The starting design is a 74-residue minibinder that lies against a mostly helical surface of a bacterial DUF3135 domain-containing protein.

Target sequence: MANASSAVTDAGCSCASSRSATQFTPFEWVQGERLPPSLQSHAAFLNEARDVVQGAQTLVQLLEWDEDRRDAASSDAGAAPLFDACQRSSLQRFLAVSLGLLHARIEAQCEALTE

Starting sequence: SEEEVAEMRELVEALERLTGSDKLAGAGDAFSLLSAMADGDDPNVPPKVKESIRELMATLLRFARRQVRDAEAQ

In silico complex, binder last:
């Protein structure tokens, strides 16, 4: 049984083959101040990457919801769209820039590892 | 909130100054739009969507703060 709140040794088992259980829960436990100094820059990068990925996912979900509402508003459903075309374009551009900045950070981390 | 929008606009201006890039042009306007939807009383915005918007805003602020800090450490 996966128990993400209490254990990092055996993640819940219950799949068809319980031998592949993971030993730790994802992401929510990276606290840079509690790490050795050599790992603090990696933790900072992982937290930043998590923020960008989470934000990108949420923004895509909002844009998907807006598309569904726009289709419903043009029918008799009555739901109003959240964004007009200009607002949608601005959000898409912001998404593209945010992912581009993360991509550049990943390349910089790879370069630092190879010198 | 209006305080968060003002912070984001300041962060964008700082990034443009520090990097010499206008890649984030319009980010403050996008953030203001999200804040208005999360804080407003628009009946077309379900509470679940407002919650998602607030999570997005918090994430974007953390991202922008880190980008300014990294640019200043350059």
């Amino acid at each position: 049984m996966a128990n993400a709140s209490s254990a990092v040794t055996d993640a819940g088992c219950s799949c068809a083959s319980s031998r592949s259980a993971t030993q730790f829960t994802p992401f929510e436990w990276v606290q840079g101040e509690r790490l050795p100094p050599s790992l603090q820059s990696h933790a900072a990068f992982l937290n930043e990457a998590r923020d960008v990925v989470q934000g990108a996912q949420t923004l895509v979900q909002l844009l998907e919801w807006d598309e569904d509402r726009r289709d419903a508003a043009s029918s008799d459903a009555g739901a109003a769209p959240l964004f007009d075309a200009c607002q949608r374009s601005s959000l898409q551009r912001f998404l593209a820039v945010s992912l581009g900045l993360l991509h550049a950070r990943i390349e910089a981390q790879c370069e630092a590892l190879t010198e | 909130s209006e305080e968060e929008v003002a912070e984001m606009r300041e962060l964008v201006e700082a990034l443009e100054r520090l990097t010499g890039s206008d890649k984030l042009a319009g980010a403050g306007d996008a953030f203001s739009l999200l804040s208005a939807m999360a804080d407003g009383d628009d009946p077309n915005v379900p509470p679940k969507v407002k919650e998602s918007i607030r999570e997005l805003m918090a994430t974007l602020l953390r991202f922008a703060r880190r980008q300014v800090r990294d640019a200043e450490a350059q």

The binder's third helix runs along target residues from Glu48 to Trp65 and also meets Phe94, Leu101 and Arg105. Its second helix reaches the target's Leu82, Phe83, Leu91 and Phe94, and the flanking binder loops add further contacts. Every structure and outcome described here is computed rather than measured. Each variant is made from, and compared with, the best design so far, called the parent sequence.

What does Arg62Tyr do to the binder's third helix, where the arginine forms a salt bridge with target Asp51? By the score, the variant is level with the parent sequence, which stays unchanged. The tyrosine finds no lasting contact with the target, suggesting that this salt bridge contributes little.

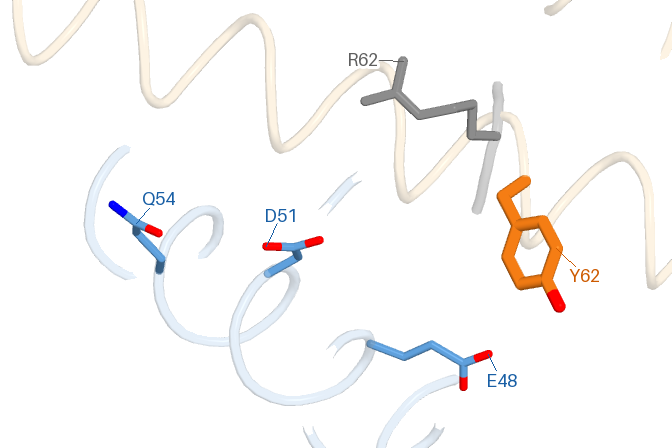
Arg62Tyr near target Glu48, Asp51 and Gln54, with the old side chain in gray, the new one in orange and target residues in blue. The close-ups each come from a single predicted structure, whose polar contacts are dashed; the text follows the consensus of the predictions, so the two can differ.

How does Leu33Thr/Asn44Tyr/Leu56Trp fare? Binder Leu33, in the second helix, touches target Phe83 and Gln87, loop residue Asn44 hydrogen-bonds through its backbone to target Arg69, and third-helix Leu56 meets target Gly55, Thr58 and Leu59. The score is essentially unchanged, and the swaps are dropped. Thr33 and Tyr44 keep the old partners, while Trp56 hydrogen-bonds to the backbone of target Gly55 and reaches Phe94. The binder shifts and gives up some third-helix contacts, so gains and losses may cancel.

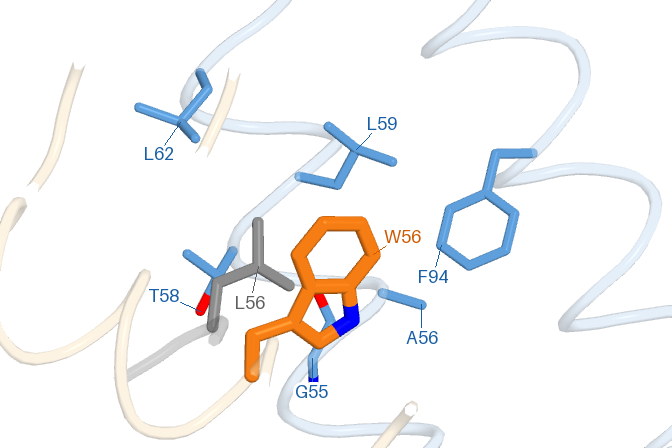
Leu56Trp beside target Gly55, Thr58, Leu59 and Phe94.

What comes of Thr59Phe, at a third-helix position resting against target Asp51 and Gly55? This variant is superior by the score and becomes the parent sequence. The phenylalanine keeps both neighbours and adds target Val52 and Phe94. Glycine has no side chain, so target Gly55 probably leaves a hollow that a large nonpolar ring fills better than threonine does.

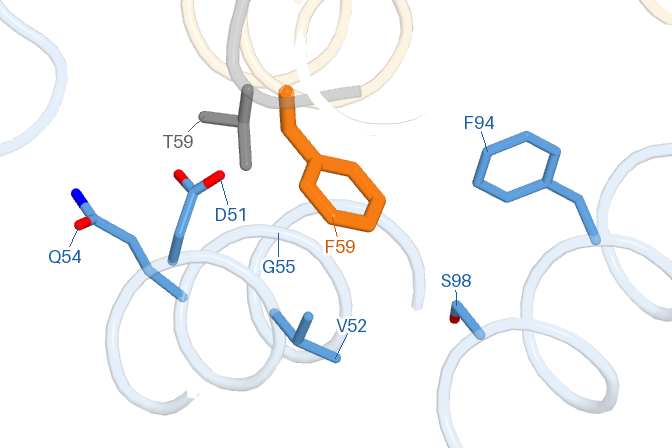
Thr59Phe among target Asp51, Val52, Gly55 and Phe94.

Binder Leu56 now leans on target Leu59, so what follows from Leu56Lys? The result is far inferior by the score and is set aside. The prediction cannot place the binder reliably, leaving no new contacts to interpret. A likely cause is the cost of burying a charged group against a nonpolar part of the target.

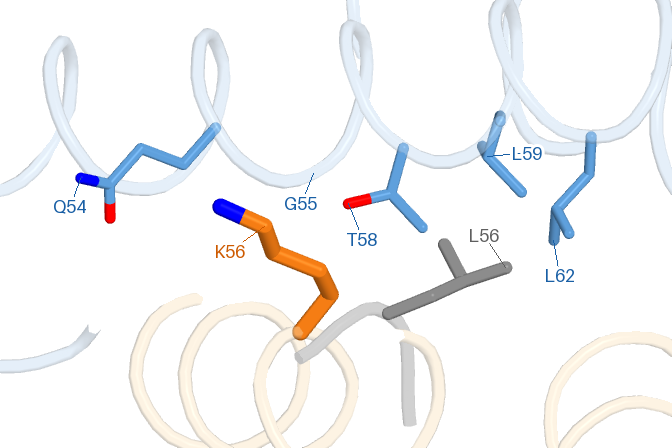
Leu56Lys with target Gly55, Thr58, Leu59 and Leu62.

What is the effect of Arg66His, further along the third helix, where the arginine lies against target Glu48? By the score it is inferior, and arginine stays. The histidine only grazes Glu48. Being shorter and mostly uncharged, it probably suits the acidic patch formed by target Glu48 and Asp51 less well than a long, positive side chain.

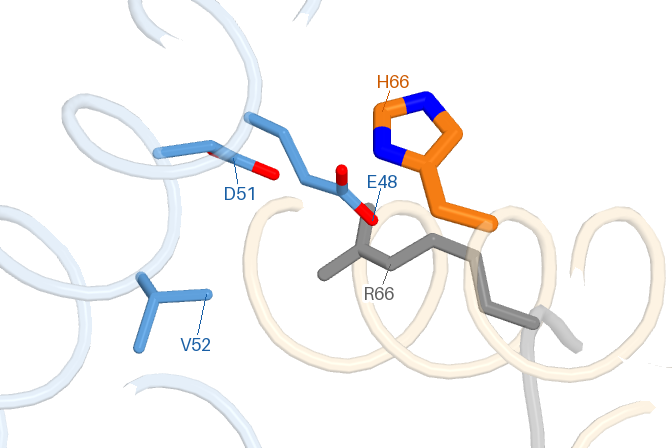
Arg66His near target Glu48, Asp51 and Val52.

What happens with Phe59Asn, which replaces the binder ring touching target Asp51, Val52, Gly55 and Phe94? The variant proves inferior by the score, so Phe59 is retained. Of those partners, asparagine keeps only Asp51. Both threonine and asparagine trail phenylalanine here, supporting the idea that this site rewards nonpolar bulk over a small polar group.

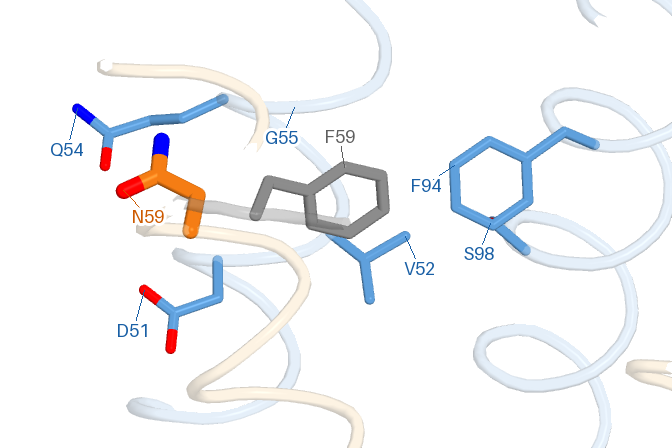
Phe59Asn among target Asp51, Val52, Gly55 and Phe94.

How does Ile53Tyr compare, given that this third-helix isoleucine sits against target Leu62? It is inferior by the score and is not carried forward. Tyrosine still touches Leu62, so the contacts do not explain the difference. Its larger ring and polar hydroxyl may fit less comfortably than a compact aliphatic side chain.

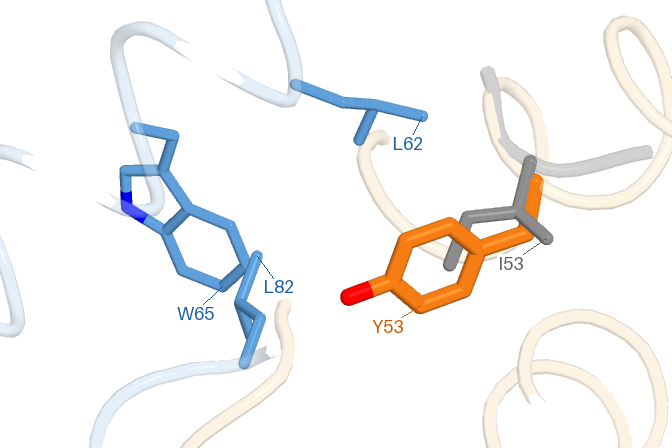
Ile53Tyr beside target Leu62, Trp65 and Leu82.

What about Arg66Leu, another swap of the binder arginine that meets target Glu48? The parent sequence stands, as leucine is inferior by the score. The new side chain merely brushes target Arg105, and although binder Asp70 gains a salt bridge to that residue, binder Lys23 loses touch with target Val97. As with histidine, the loss of reach and positive charge near the acidic patch is a plausible explanation.

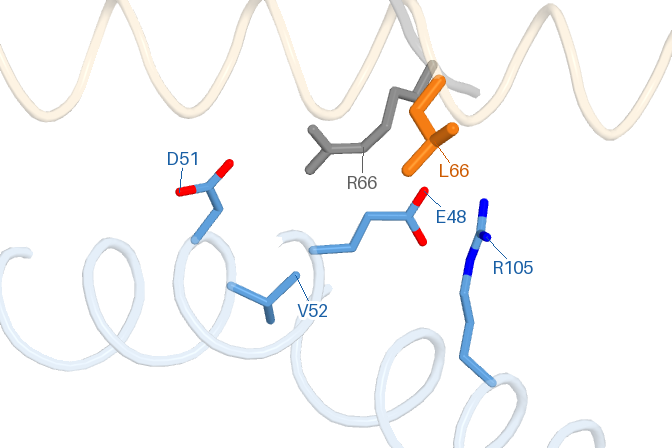
Arg66Leu with target Glu48, Asp51 and Arg105.

Does Lys23Arg change anything in the binder loop where the lysine rests on target Val97? The two sequences are comparable by the score, and lysine is kept. Arginine preserves the Val97 contact and adds a backbone hydrogen bond to target Arg93. Either long, positive side chain seems to serve, with the added bond making no evident difference.

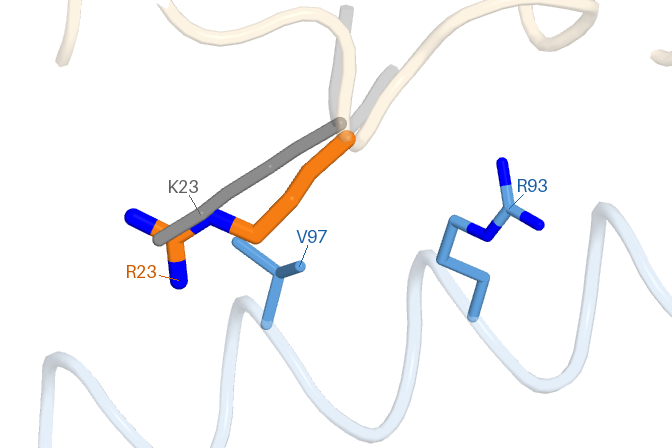
Lys23Arg next to target Arg93 and Val97.

What does Leu56Ala do by shortening the binder side chain that touches target Leu59? It roughly ties with the parent sequence by the score, so leucine remains. The binder settles differently, with Ala56 against target Thr58 and binder Val12 reaching target Phe94, while binder Phe59 leaves target Val52 and Phe94 for Gln54. Position 56 appears tolerant of size, which points to charge as the likelier problem with lysine.

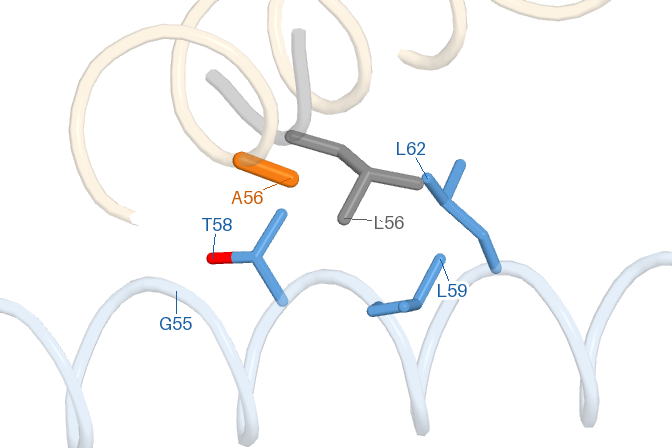
Leu56Ala near target Gly55, Thr58, Leu59 and Leu62.

Where does Leu24Lys/Met37Arg/Leu60Arg lead? Binder Leu24, in a loop, and Leu60, in the third helix, both contact target Phe94, while second-helix Met37 lies on target Leu82 and Phe83. By the score this variant is far inferior, and it is discarded. No dependable arrangement of the complex emerges. Each swap puts a positive charge against nonpolar target residues, which probably disrupts the interface, though the blame cannot be assigned to any one of them.

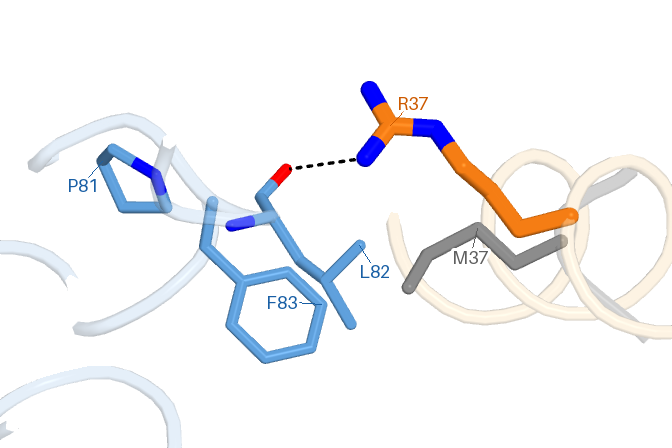
Met37Arg beside target Pro81, Leu82 and Phe83.

What results from Leu56Lys/Phe59Tyr/Leu60Arg, all in the binder's third helix? The old residues touch, respectively, target Leu59, the target surface around Gly55, and target Phe94. The combination is far inferior by the score and leaves the parent sequence in place. The binder's position is again uncertain. Leu56Lys alone causes a large drop and could account for this one, so little can be inferred about Tyr59 or Arg60 separately.

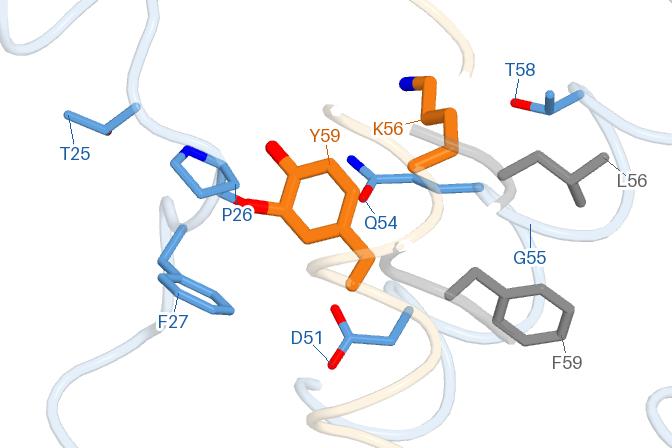
Phe59Tyr and Leu56Lys with target residues including Phe27, Asp51, Gly55 and Thr58.

How does the second helix respond to Leu33Phe, where the binder's leucine currently touches only target Phe83? The variant is far superior by the score and takes over as the parent sequence. Phe33 contacts target Phe83, Gln87 and Leu91. The binder also shifts, and its Asn44 gains hydrogen bonds to target Arg69 and the backbone of Ala80. The broader ring probably fills this nonpolar corner more fully, and the reseated loop may contribute as well.

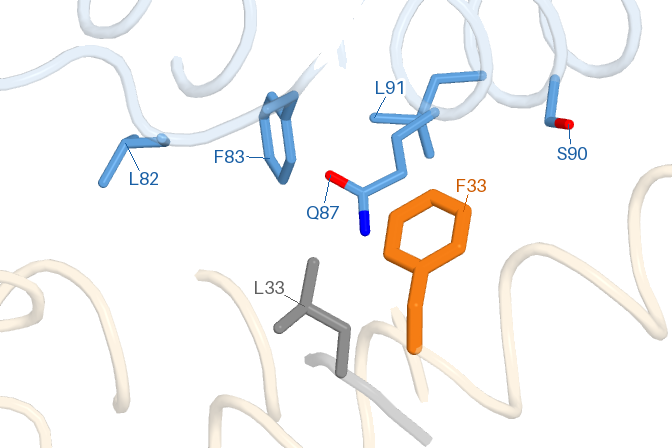
Leu33Phe among target Phe83, Gln87 and Leu91.

What does Ser52Lys/Leu60Met/Asp70Leu do along the third helix? Binder Ser52 touches target Leu62 and Trp65, Leu60 meets target Phe94, and Asp70 has no consistent partner at this stage. Superior by the score, this variant becomes the parent sequence. Lys52 spans target Thr58, Gln61, Leu62 and Trp65, Met60 stays on target Phe94, and Leu70 lies against target Arg105. More extensive packing toward both ends of the helix may explain the gain, but no swap is tested alone.

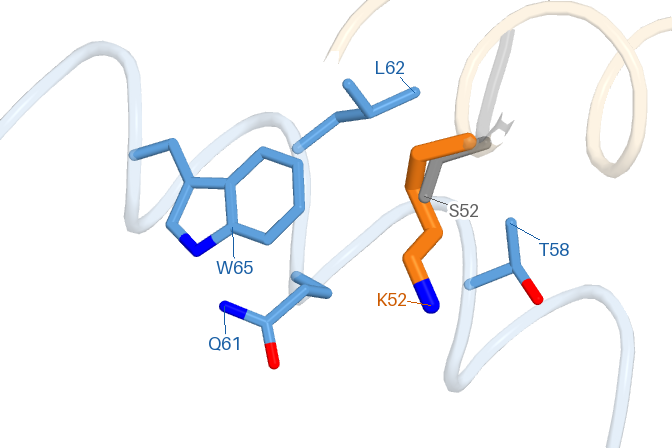
Ser52Lys alongside target Thr58, Gln61, Leu62 and Trp65.

How does Met37Ile/Lys48Val/Lys52Phe turn out? Binder Met37 contacts target Leu82 and Phe83, third-helix Lys48 rests on target Trp65, and Lys52 stretches from target Thr58 to Trp65. The set is inferior by the score and is not adopted. Ile37 keeps its partners, but Val48 has no stable contact and Phe52 meets only target Gln61. Binder Asn44 also loses its recently gained hydrogen bonds. The long, flexible lysines may follow this surface better, although the three effects cannot be separated.

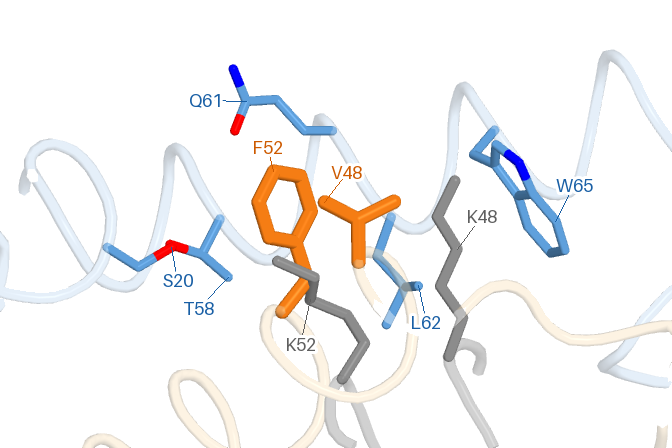
Lys52Phe and Lys48Val near target Thr58, Gln61, Leu62 and Trp65.

What follows from Leu24Gly, in the binder loop where leucine lies against target Phe94 and Val97? By the score the variant is inferior, so Leu24 stays. Glycine makes no sustained contact, and neighbouring Lys23 loses target Val97. Removing the side chain probably uncovers part of the nonpolar patch and may also loosen the loop.

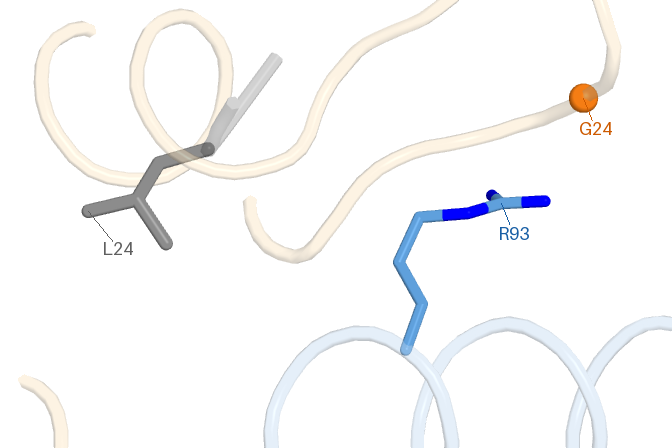
Leu24Gly near target Arg93, with the old binder laid onto the new pose.

The best design overall carries Leu33Phe/Ser52Lys/Thr59Phe/Leu60Met/Asp70Leu. It is far superior to the starting design by the score, and its interface is predicted with confidence.

Final sequence: SEEEVAEMRELVEALERLTGSDKLAGAGDAFSFLSAMADGDDPNVPPKVKEKIRELMAFMLRFARRQVRLAEAQ

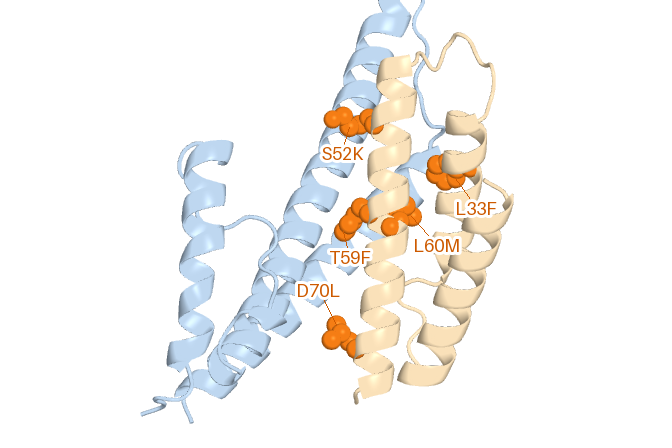
The whole final complex, with the target in pale blue, the binder in pale orange and side chains that differ from the start as orange spheres.

Against this target, the predictions favor a broad nonpolar face with two aromatic anchors, each supported by a single swap. Binder Phe33 sits among target Phe83, Gln87 and Leu91, and binder Phe59 covers target Gly55 while reaching Val52 and Phe94. Around them, the predictions prefer leucine to glycine at binder position 24 and isoleucine to tyrosine at 53. Binder Met37, Met60 and Phe63 complete the modelled face, although their individual contributions are untested.

At the edges, the predictions favor the binder's long, positive Arg66 beside target Glu48 and Asp51, the latter its salt-bridge partner in the final model. With less certainty, they favor binder lysines at 48 and 52 across target Trp65, Leu70 against target Arg105, and an Asn44 placed to hydrogen-bond with target Arg69 and Ala80. Binder positions 23 and 62 allow some variation, and 56 accepts nonpolar residues of different sizes. The changes to avoid for predicted binding are small polar residues at 59, shorter neutral ones at 66, and positive charge within the nonpolar face, most clearly at 56 and possibly at 24, 37 and 60.